Target, a metal-dependent phosphohydrolase from the Microgenomates group: MSKEYEVQESQLVVATREHFTRTISEGDPVHQFFPHHVRQVEKWASRILEFYPEADREVVLLAVWLHDIGHTNKANMENHEIYSEQEARVFLPTLGLPEERIDMVAHCVRTHRCKPDALPETIEAKVLAAADSASHMTDIVYIYMLNDGISKESVLDKLERDIRDTQSIPEPLQEQLIPLQTAWRELISVFPE

Starting minibinder, 63 residues: SVKEYREAFIKLYKLIAELKASDLDDDDRKMLKELYKMMYDRYIKAKKKEEKEEKKKKGGGKK

Computed backbone of the complex, before any changes:
Amino acid sequence: MSKEYEVQESQLVVATREHFTRTISEGDPVHQFFPHHVRQVEKWASRILEFYPEADREVVLLAVWLHDIGHTNKANMENHEIYSEQEARVFLPTLGLPEERIDMVAHCVRTHRCKPDALPETIEAKVLAAADSASHMTDIVYIYMLNDGISKESVLDKLERDIRDTQSIPEPLQEQLIPLQTAWRELISVFPE
Amino acid sequence: SVKEYREAFIKLYKLIAELKASDLDDDDRKMLKELYKMMYDRYIKAKKKEEKEEKKKKGGGKK
Repeated sequence: MSKEYEVQESQLVVATREHFTRTISEGDPVHQFFPHHVRQVEKWASRILEFYPEADREVVLLAVWLHDIGHTNKANMENHEIYSEQEARVFLPTLGLPEERIDMVAHCVRTHRCKPDALPETIEAKVLAAADSASHMTDIVYIYMLNDGISKESVLDKLERDIRDTQSIPEPLQEQLIPLQTAWRELISVFPE
Repeated sequence: SVKEYREAFIKLYKLIAELKASDLDDDDRKMLKELYKMMYDRYIKAKKKEEKEEKKKKGGGKK
């Protein structure tokens, strides 16, 4: 079998990754963090997908690289997933994706925050949402929030929501998160304001 | 306070150790350096602020 065969890396995902990189590089300094965040989401999503062969890997990975692209506009901070969906629906047709696949990716992007009015309904969307929450424990978002003046109470609340949102991932992966969750909780709790 | 930052650095070390237990690439290592730098910069600002406040208390600020 061909080991040089890059079957795991879709040309559509490569193109989407390049699009994200270009879009972020044209943004402001706040967005220098997002390439690392999105790479962490990709790592977690890839790990979770190994437990769910029925899930469409290409859909999930396209959604990974599009889910936070709305953060390039500061006015969209509260509803970034809506603006990210809009950008996905503009970009994905340029890759020639059929409408049905665009809808699958858009649903992942729109629902990744797990708001009550926009919950994940597919395995692909559930994988993205869990991967996004897990990635916060392996990137540095909590420290960026504290540096931005967000209170320890609010950052701890976000950590607890991220912990809740990762409870559905496979147990071996949850076990990897537990020491990180403890370490983050301790650091945030003592962080000087 | 400077004392609070010293405790925060102890917790930061524990967090970094847990992050290093995972498979780190160059991007991860760059982000760990950024994390440390952000904490250190805040510590330095707090230290300078405390030194300025102590001088105000001793001198009364007359000029």

The site combined a largely hydrophobic surface, including target Ile140, Ile143, Leu180, Trp184, Leu187 and Phe191, with a polar edge at target His36, Arg39, Gln40 and Lys43. Two binder helices lay across it, with acidic residues in and near their connecting loop facing that edge.

All structures and binding effects described here were computed, not measured. Each mutant carried substitutions in the binder and was compared with the template, the best design up to that point.

## Mutant 1

Asp25 to Ala with Glu34 to Asp left predicted affinity about the same. Ala25 gave up the salt bridge to target Lys43, which gained a hydrogen bond to the backbone of binder Asp23, possibly in compensation. Glu34 had only grazed target Tyr144 and had little to lose. The starting design remained the template.

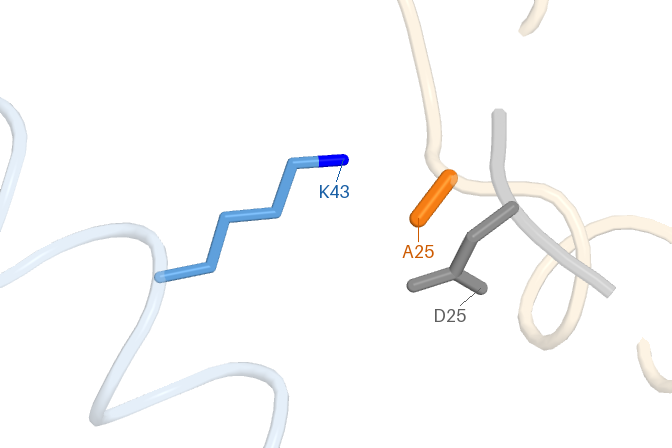
Asp25 to Ala beside target Lys43, with the old side chain in gray, the new in orange and the target's residues in blue. Only one of the repeated predictions is pictured each time, with dashes for its possible hydrogen bonds; some don't hold up in repeat predictions, and the text doesn't count them.

## Mutant 2

Lys14 to Arg with Leu19 to Ile was computed to be unfavorable and was not kept. Arg14 formed a salt bridge with target Glu186, while Ile19 kept target Leu180 but lost Thr138. Poorer packing by the β-branched isoleucine may have outweighed the new charge pair.

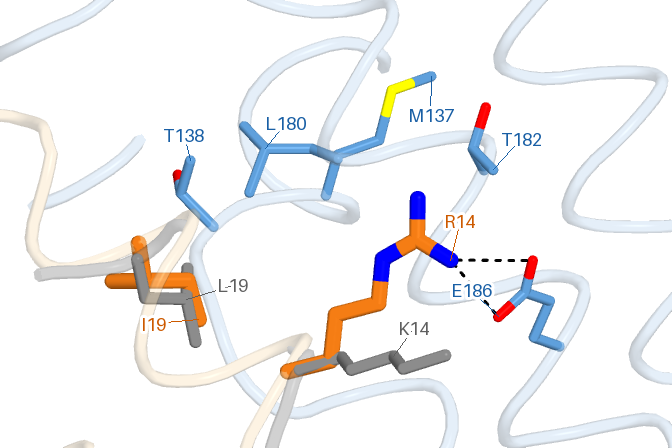
Leu19 to Ile and Lys14 to Arg, with target Thr138, Leu180 and Glu186.

## Mutant 3

Leu15 to Phe and Leu35 to His brought a large predicted loss, and both were discarded. The binder shifted, with Phe15 leaving target Trp184 to lie against Pro179, Leu180 and Ala183. His35 retained target Ile140 but not Ile143, suggesting that a polar ring suited this aliphatic patch poorly.

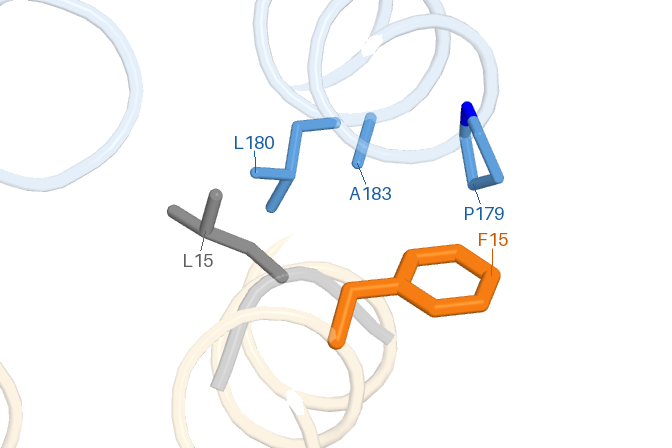
Leu15 to Phe near target Pro179, Leu180 and Ala183, with the old binder superposed on the new pose.

## Mutant 4

With Glu18 to Arg and Leu19 to Ile, predicted affinity fell sharply, so the template stood. Arg18 lost target Leu180, and Ile19 again lost target Thr138. Mutant 2 shared Ile19 and suffered less, so either Arg18 added a penalty here or Arg14 had softened one there.

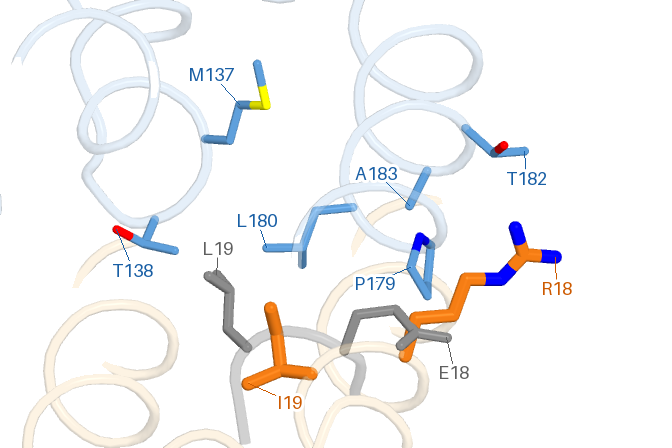
Glu18 to Arg and Leu19 to Ile, with target Thr138, Pro179 and Leu180.

## Mutant 5

Lys11 to Leu with Arg42 to Tyr was expected to reduce affinity greatly and was dropped. Lys11 had formed a salt bridge with target Glu186, and Arg42 had hydrogen-bonded to target Asn147 and the Pro192 backbone. The mutant could not be placed reliably, leaving its contacts unknown.

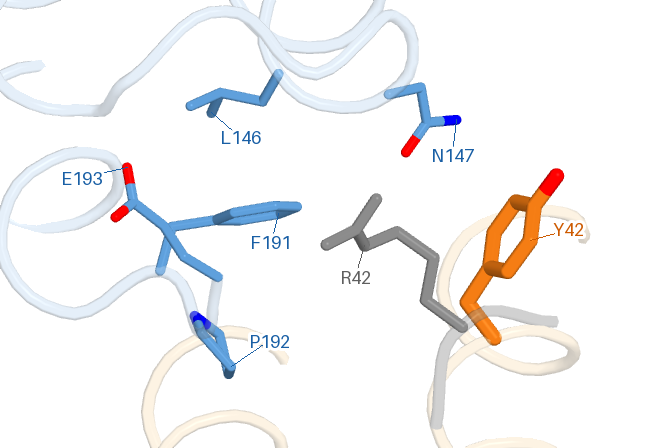
Arg42 to Tyr, overlaid on the template's pose, near target Asn147, Phe191 and Pro192.

## Mutant 6

Lys11 to Leu with Glu18 to Gln made the modelled interaction much weaker, and neither was retained. Leu11 added packing against target Val190 but could not pair with Glu186, while Gln18 kept target Pro179 and Leu180. The missing salt bridge was a plausible cause, though it was not tested alone.

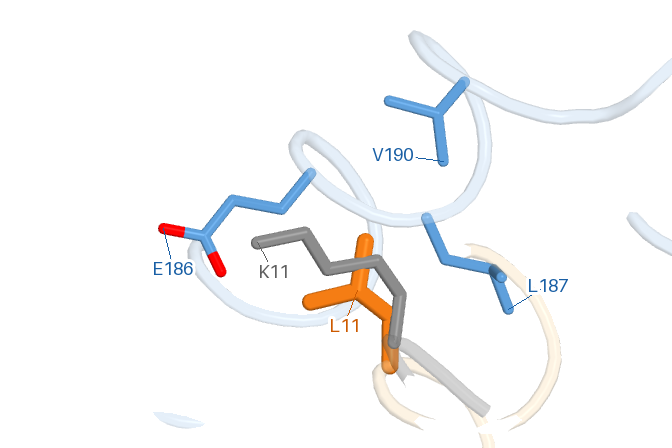
Lys11 to Leu beside target Glu186, Leu187 and Val190.

## Mutant 7

Glu4 to Ala and Leu19 to Phe gave a predicted gain. Ala4 lay against target Pro192 as the glutamate had, whereas Phe19 kept target Thr138 and Leu180 and also reached Trp184. The larger aromatic side chain probably covered this hydrophobic surface more fully. Both substitutions entered the template.

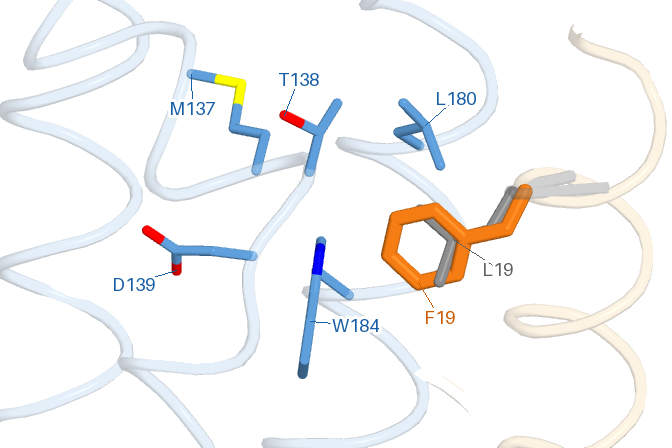
Leu19 to Phe among target Thr138, Leu180 and Trp184.

## Mutant 8

Ala4 to Tyr with Met31 to Tyr was computed to be roughly neutral and was not adopted. Tyr4 only brushed target Pro192, and Tyr31 held target His36 and Ile140 while releasing Thr138 and Asp139. A hydrogen bond gained between binder Asp27 and target His36 may have offset the lost packing.

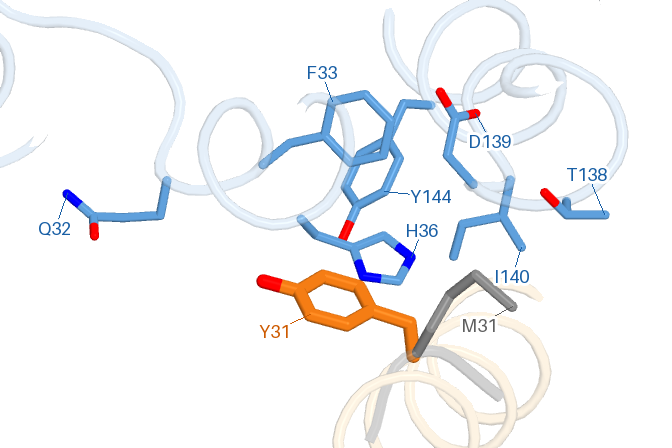
Met31 to Tyr with target His36, Thr138, Asp139 and Ile140.

## Mutant 9

Phe19 to Val, Asp25 to Glu and Glu34 to Tyr lowered predicted affinity steeply, leaving the template in place. The small valine lost target Thr138 and Trp184 and scarcely reached Leu180, consistent with a need for bulk there. Glu25 preserved the salt bridge to target Lys43, while Tyr34 stayed on target Ile140 but lost the hydrogen bond to Tyr144.

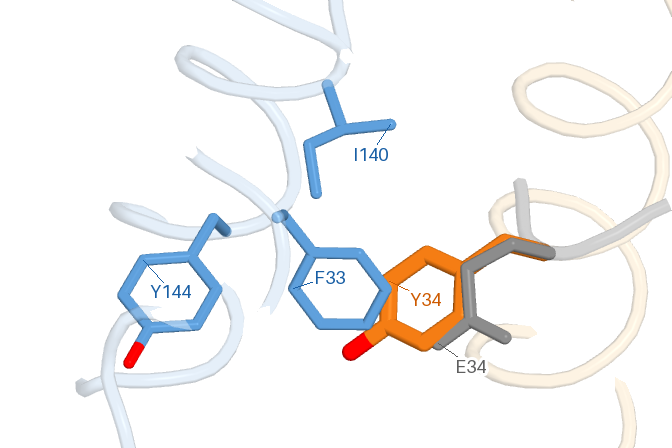
Glu34 to Tyr near target Phe33, Ile140 and Tyr144.

## Mutant 10

Leu15 to Met, Glu18 to Arg and Arg42 to Ser were together computed to be highly unfavorable and were set aside. The original residues had covered target Pro179, Leu180, Ala183 and Trp184 and hydrogen-bonded to Asn147. No dependable binding mode emerged, so the loss could not be traced to particular contacts.

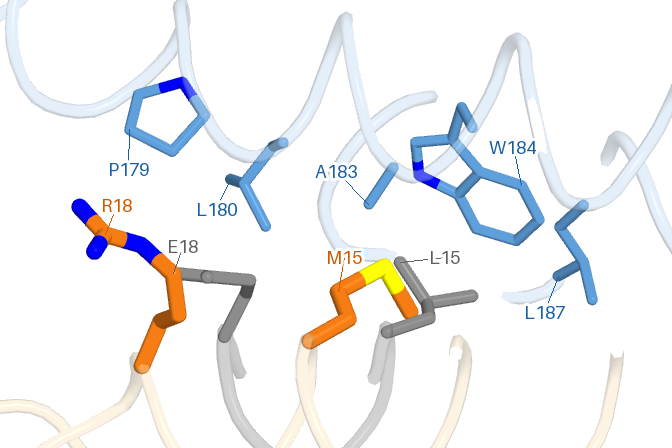
Leu15 to Met and Glu18 to Arg, with target Pro179, Leu180, Ala183 and Trp184.

## Mutant 11

With Tyr5 to Phe, Asp41 to Glu and Arg42 to Leu, the modelled interaction became stronger. The binder shifted, and Phe5 met target Leu187, Val190, Phe191 and Pro192, where tyrosine had met only Pro192. Leu42 gave up the arginine's hydrogen bonds but rested against target Asn147 and Phe191; position 41 made no lasting contact before or after. Removing the hydroxyl may have let the ring at position 5 settle into nonpolar surroundings, although its share was not isolated. This mutant became the template.

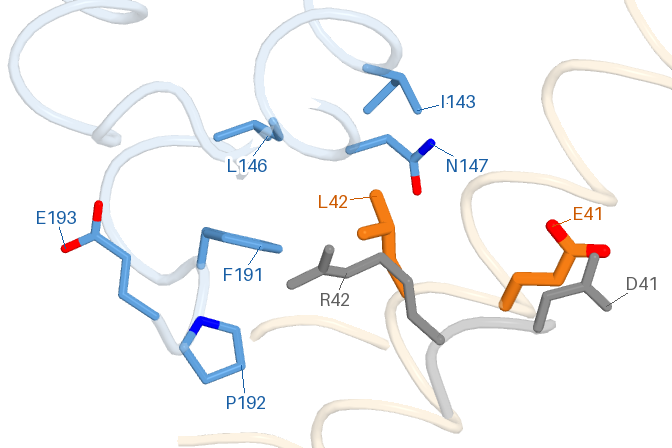
Arg42 to Leu and Asp41 to Glu, with target Asn147, Phe191 and Pro192.

## Mutant 12

Phe5 to Leu and Asp23 to Glu produced no clear change in predicted affinity and were not carried forward. Leu5 kept target Val190 and Phe191 but lost Leu187 and Pro192. Compensation may have come from binder Phe9, which reached target Leu187, and from a salt bridge between Glu23 and target Arg47.

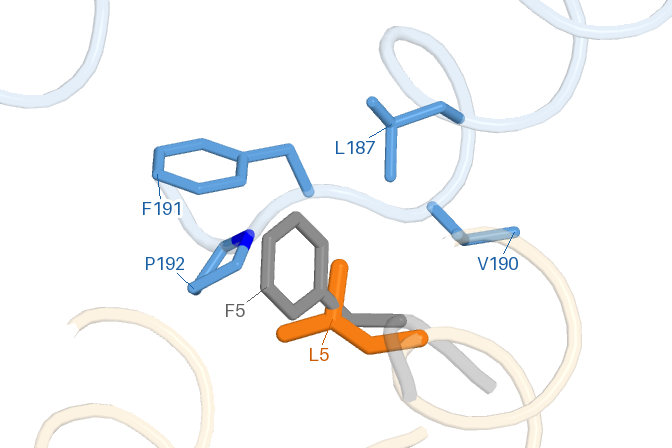
Phe5 to Leu beside target Leu187, Val190, Phe191 and Pro192.

## Mutant 13

Ala8 to Ser, Lys20 to Glu and Leu35 to Asn were expected to reduce affinity severely and were rejected. Ser8 lost target Glu186, and Asn35, like the earlier histidine, lost target Ile143. Glu20 exchanged hydrogen bonds to target Gln40 and the Thr138 backbone for salt bridges with Lys43 and Arg47. Binder Asp25 meanwhile lost its own bridge to target Lys43, suggesting competition between the acids.

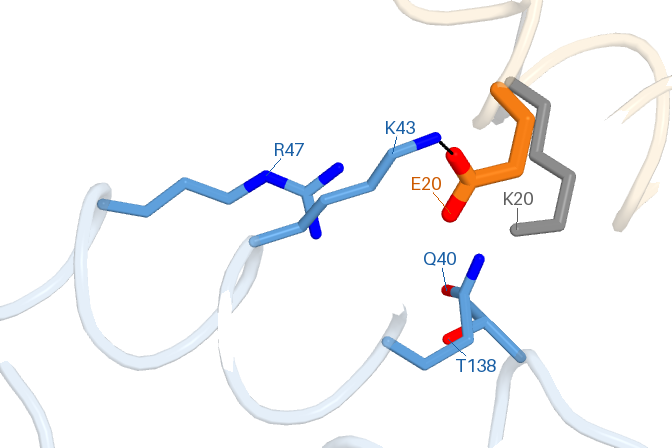
Lys20 to Glu with target Gln40, Lys43, Arg47 and Thr138.

## Mutant 14

Leu12 to Ala, Leu15 to Glu and Ala46 to Lys led to a large predicted loss, and the template was unchanged. Ala12 no longer reached target Trp184, and Glu15 put a charge against target Pro179. These changes apparently outweighed the new contacts of Lys46 with target Phe191 and the Glu193 backbone.

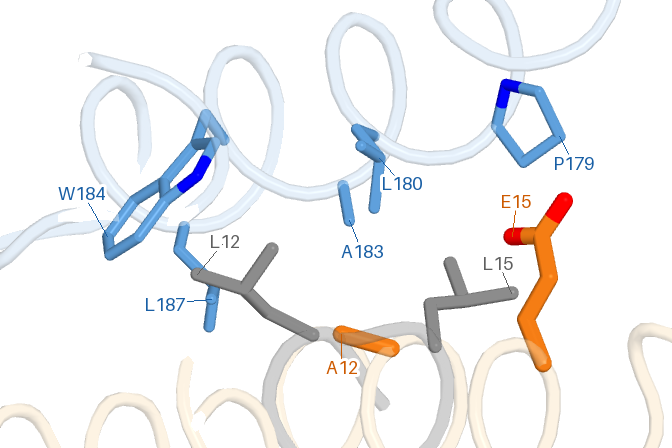
Leu12 to Ala and Leu15 to Glu, with target Pro179, Ala183, Trp184 and Leu187.

## Mutant 15

After Ala8 to Gly and Asp25 to Asn, the modelled interaction was about as strong as before, and the template was kept. Gly8 lost most of the packing against target Glu186 and Leu187, though binder Phe9 picked up the latter. Asn25 gave up the salt bridge to target Lys43, which again appeared dispensable.

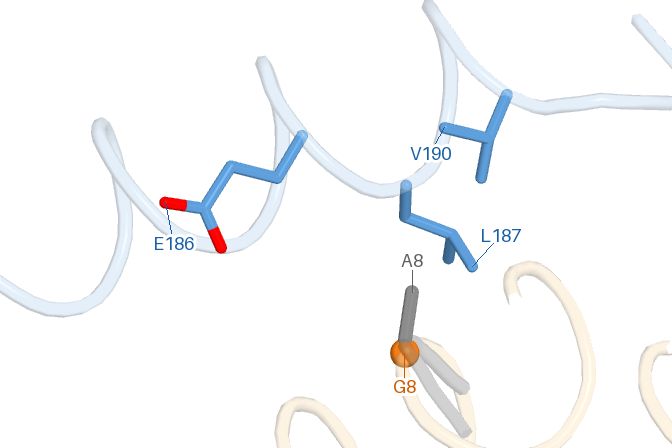
Ala8 to Gly near target Glu186, Leu187 and Val190.

## Mutant 16

Ala4 to Ser, Leu12 to Glu and Phe19 to His were computed to be unfavorable, and none was kept. Ser4 loosened from target Val190. Glu12 retained the leucine's neighbors and hydrogen-bonded to target Trp184, while His19 lost target Gln176 but hydrogen-bonded to Arg47. The new bonds probably did not repay the cost of removing polar groups from water.

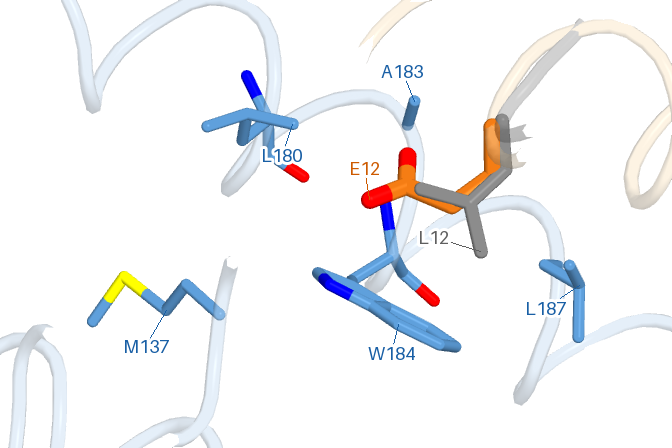
Leu12 to Glu among target Ala183, Trp184 and Leu187.

## Mutant 17

With Phe19 to Lys and Lys20 to Asp, predicted affinity fell, and the template was retained. Phe19 had rested against target Trp44, Arg47, Thr138 and Gln176, of which lysine only skimmed the last two. Asp20 lost the hydrogen bonds to target Gln40 and the Thr138 backbone. Either loss could have contributed.

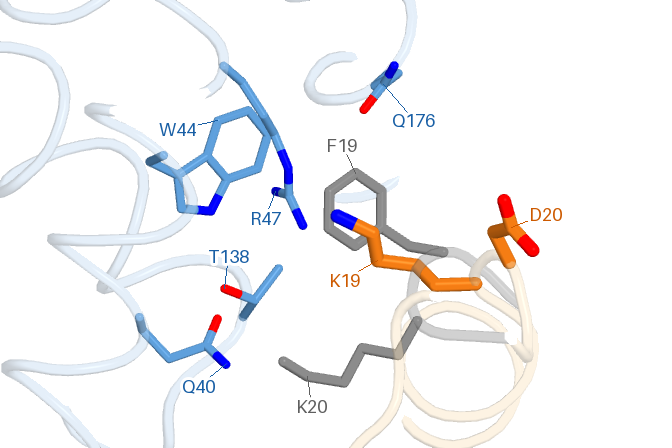
Phe19 to Lys and Lys20 to Asp, with target Gln40, Trp44, Arg47, Thr138 and Gln176.

## The design and its interface

Mutant 11 was the best design overall: SVKAFREAFIKLYKLIAEFKASDLDDDDRKMLKELYKMMYELYIKAKKKEEKEEKKKKGGGKK

It carried Glu4 to Ala, Tyr5 to Phe, Leu19 to Phe, Asp41 to Glu and Arg42 to Leu. Its interface was modelled with confidence, and its predicted affinity was far above that of the start.

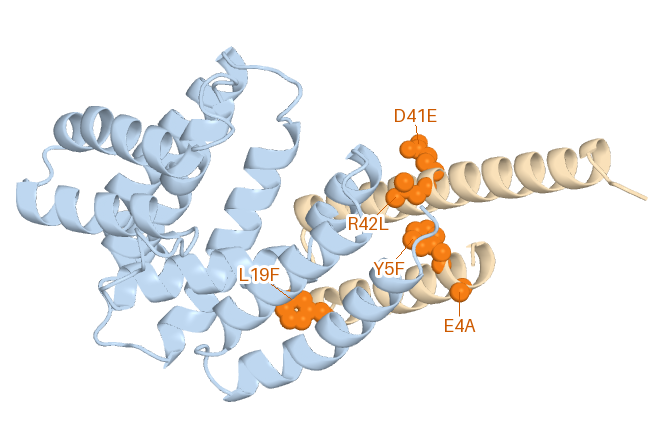
The final complex, with the target in pale blue, the binder in pale orange and side chains that differ from the start as orange spheres.

The predictions favored a hydrophobic binder face, although substitutions always came in groups and individual preferences remain inferences. On the first helix, this meant Phe or Leu at position 5 against target Val190 and Phe191, Leu12 against target Trp184, Leu15 against target Pro179, and a large nonpolar ring at position 19 near target Trp44 and Thr138. On the second, it meant Leu35 across target Ile140 and Ile143, with Leu42 accommodated beside target Phe191.

Around this core, the favored designs kept binder Lys11 paired with target Glu186, binder Lys20 available to target Gln40, and binder Asp27 and Asp28, which were never varied, facing target Arg39 and Lys43. Binder positions 4, 25 and 31 tolerated some change. The predictions argued against small or β-branched residues at position 19, polar residues at positions 12, 15, 19 and 35, and trading core packing for extra salt bridges or hydrogen bonds.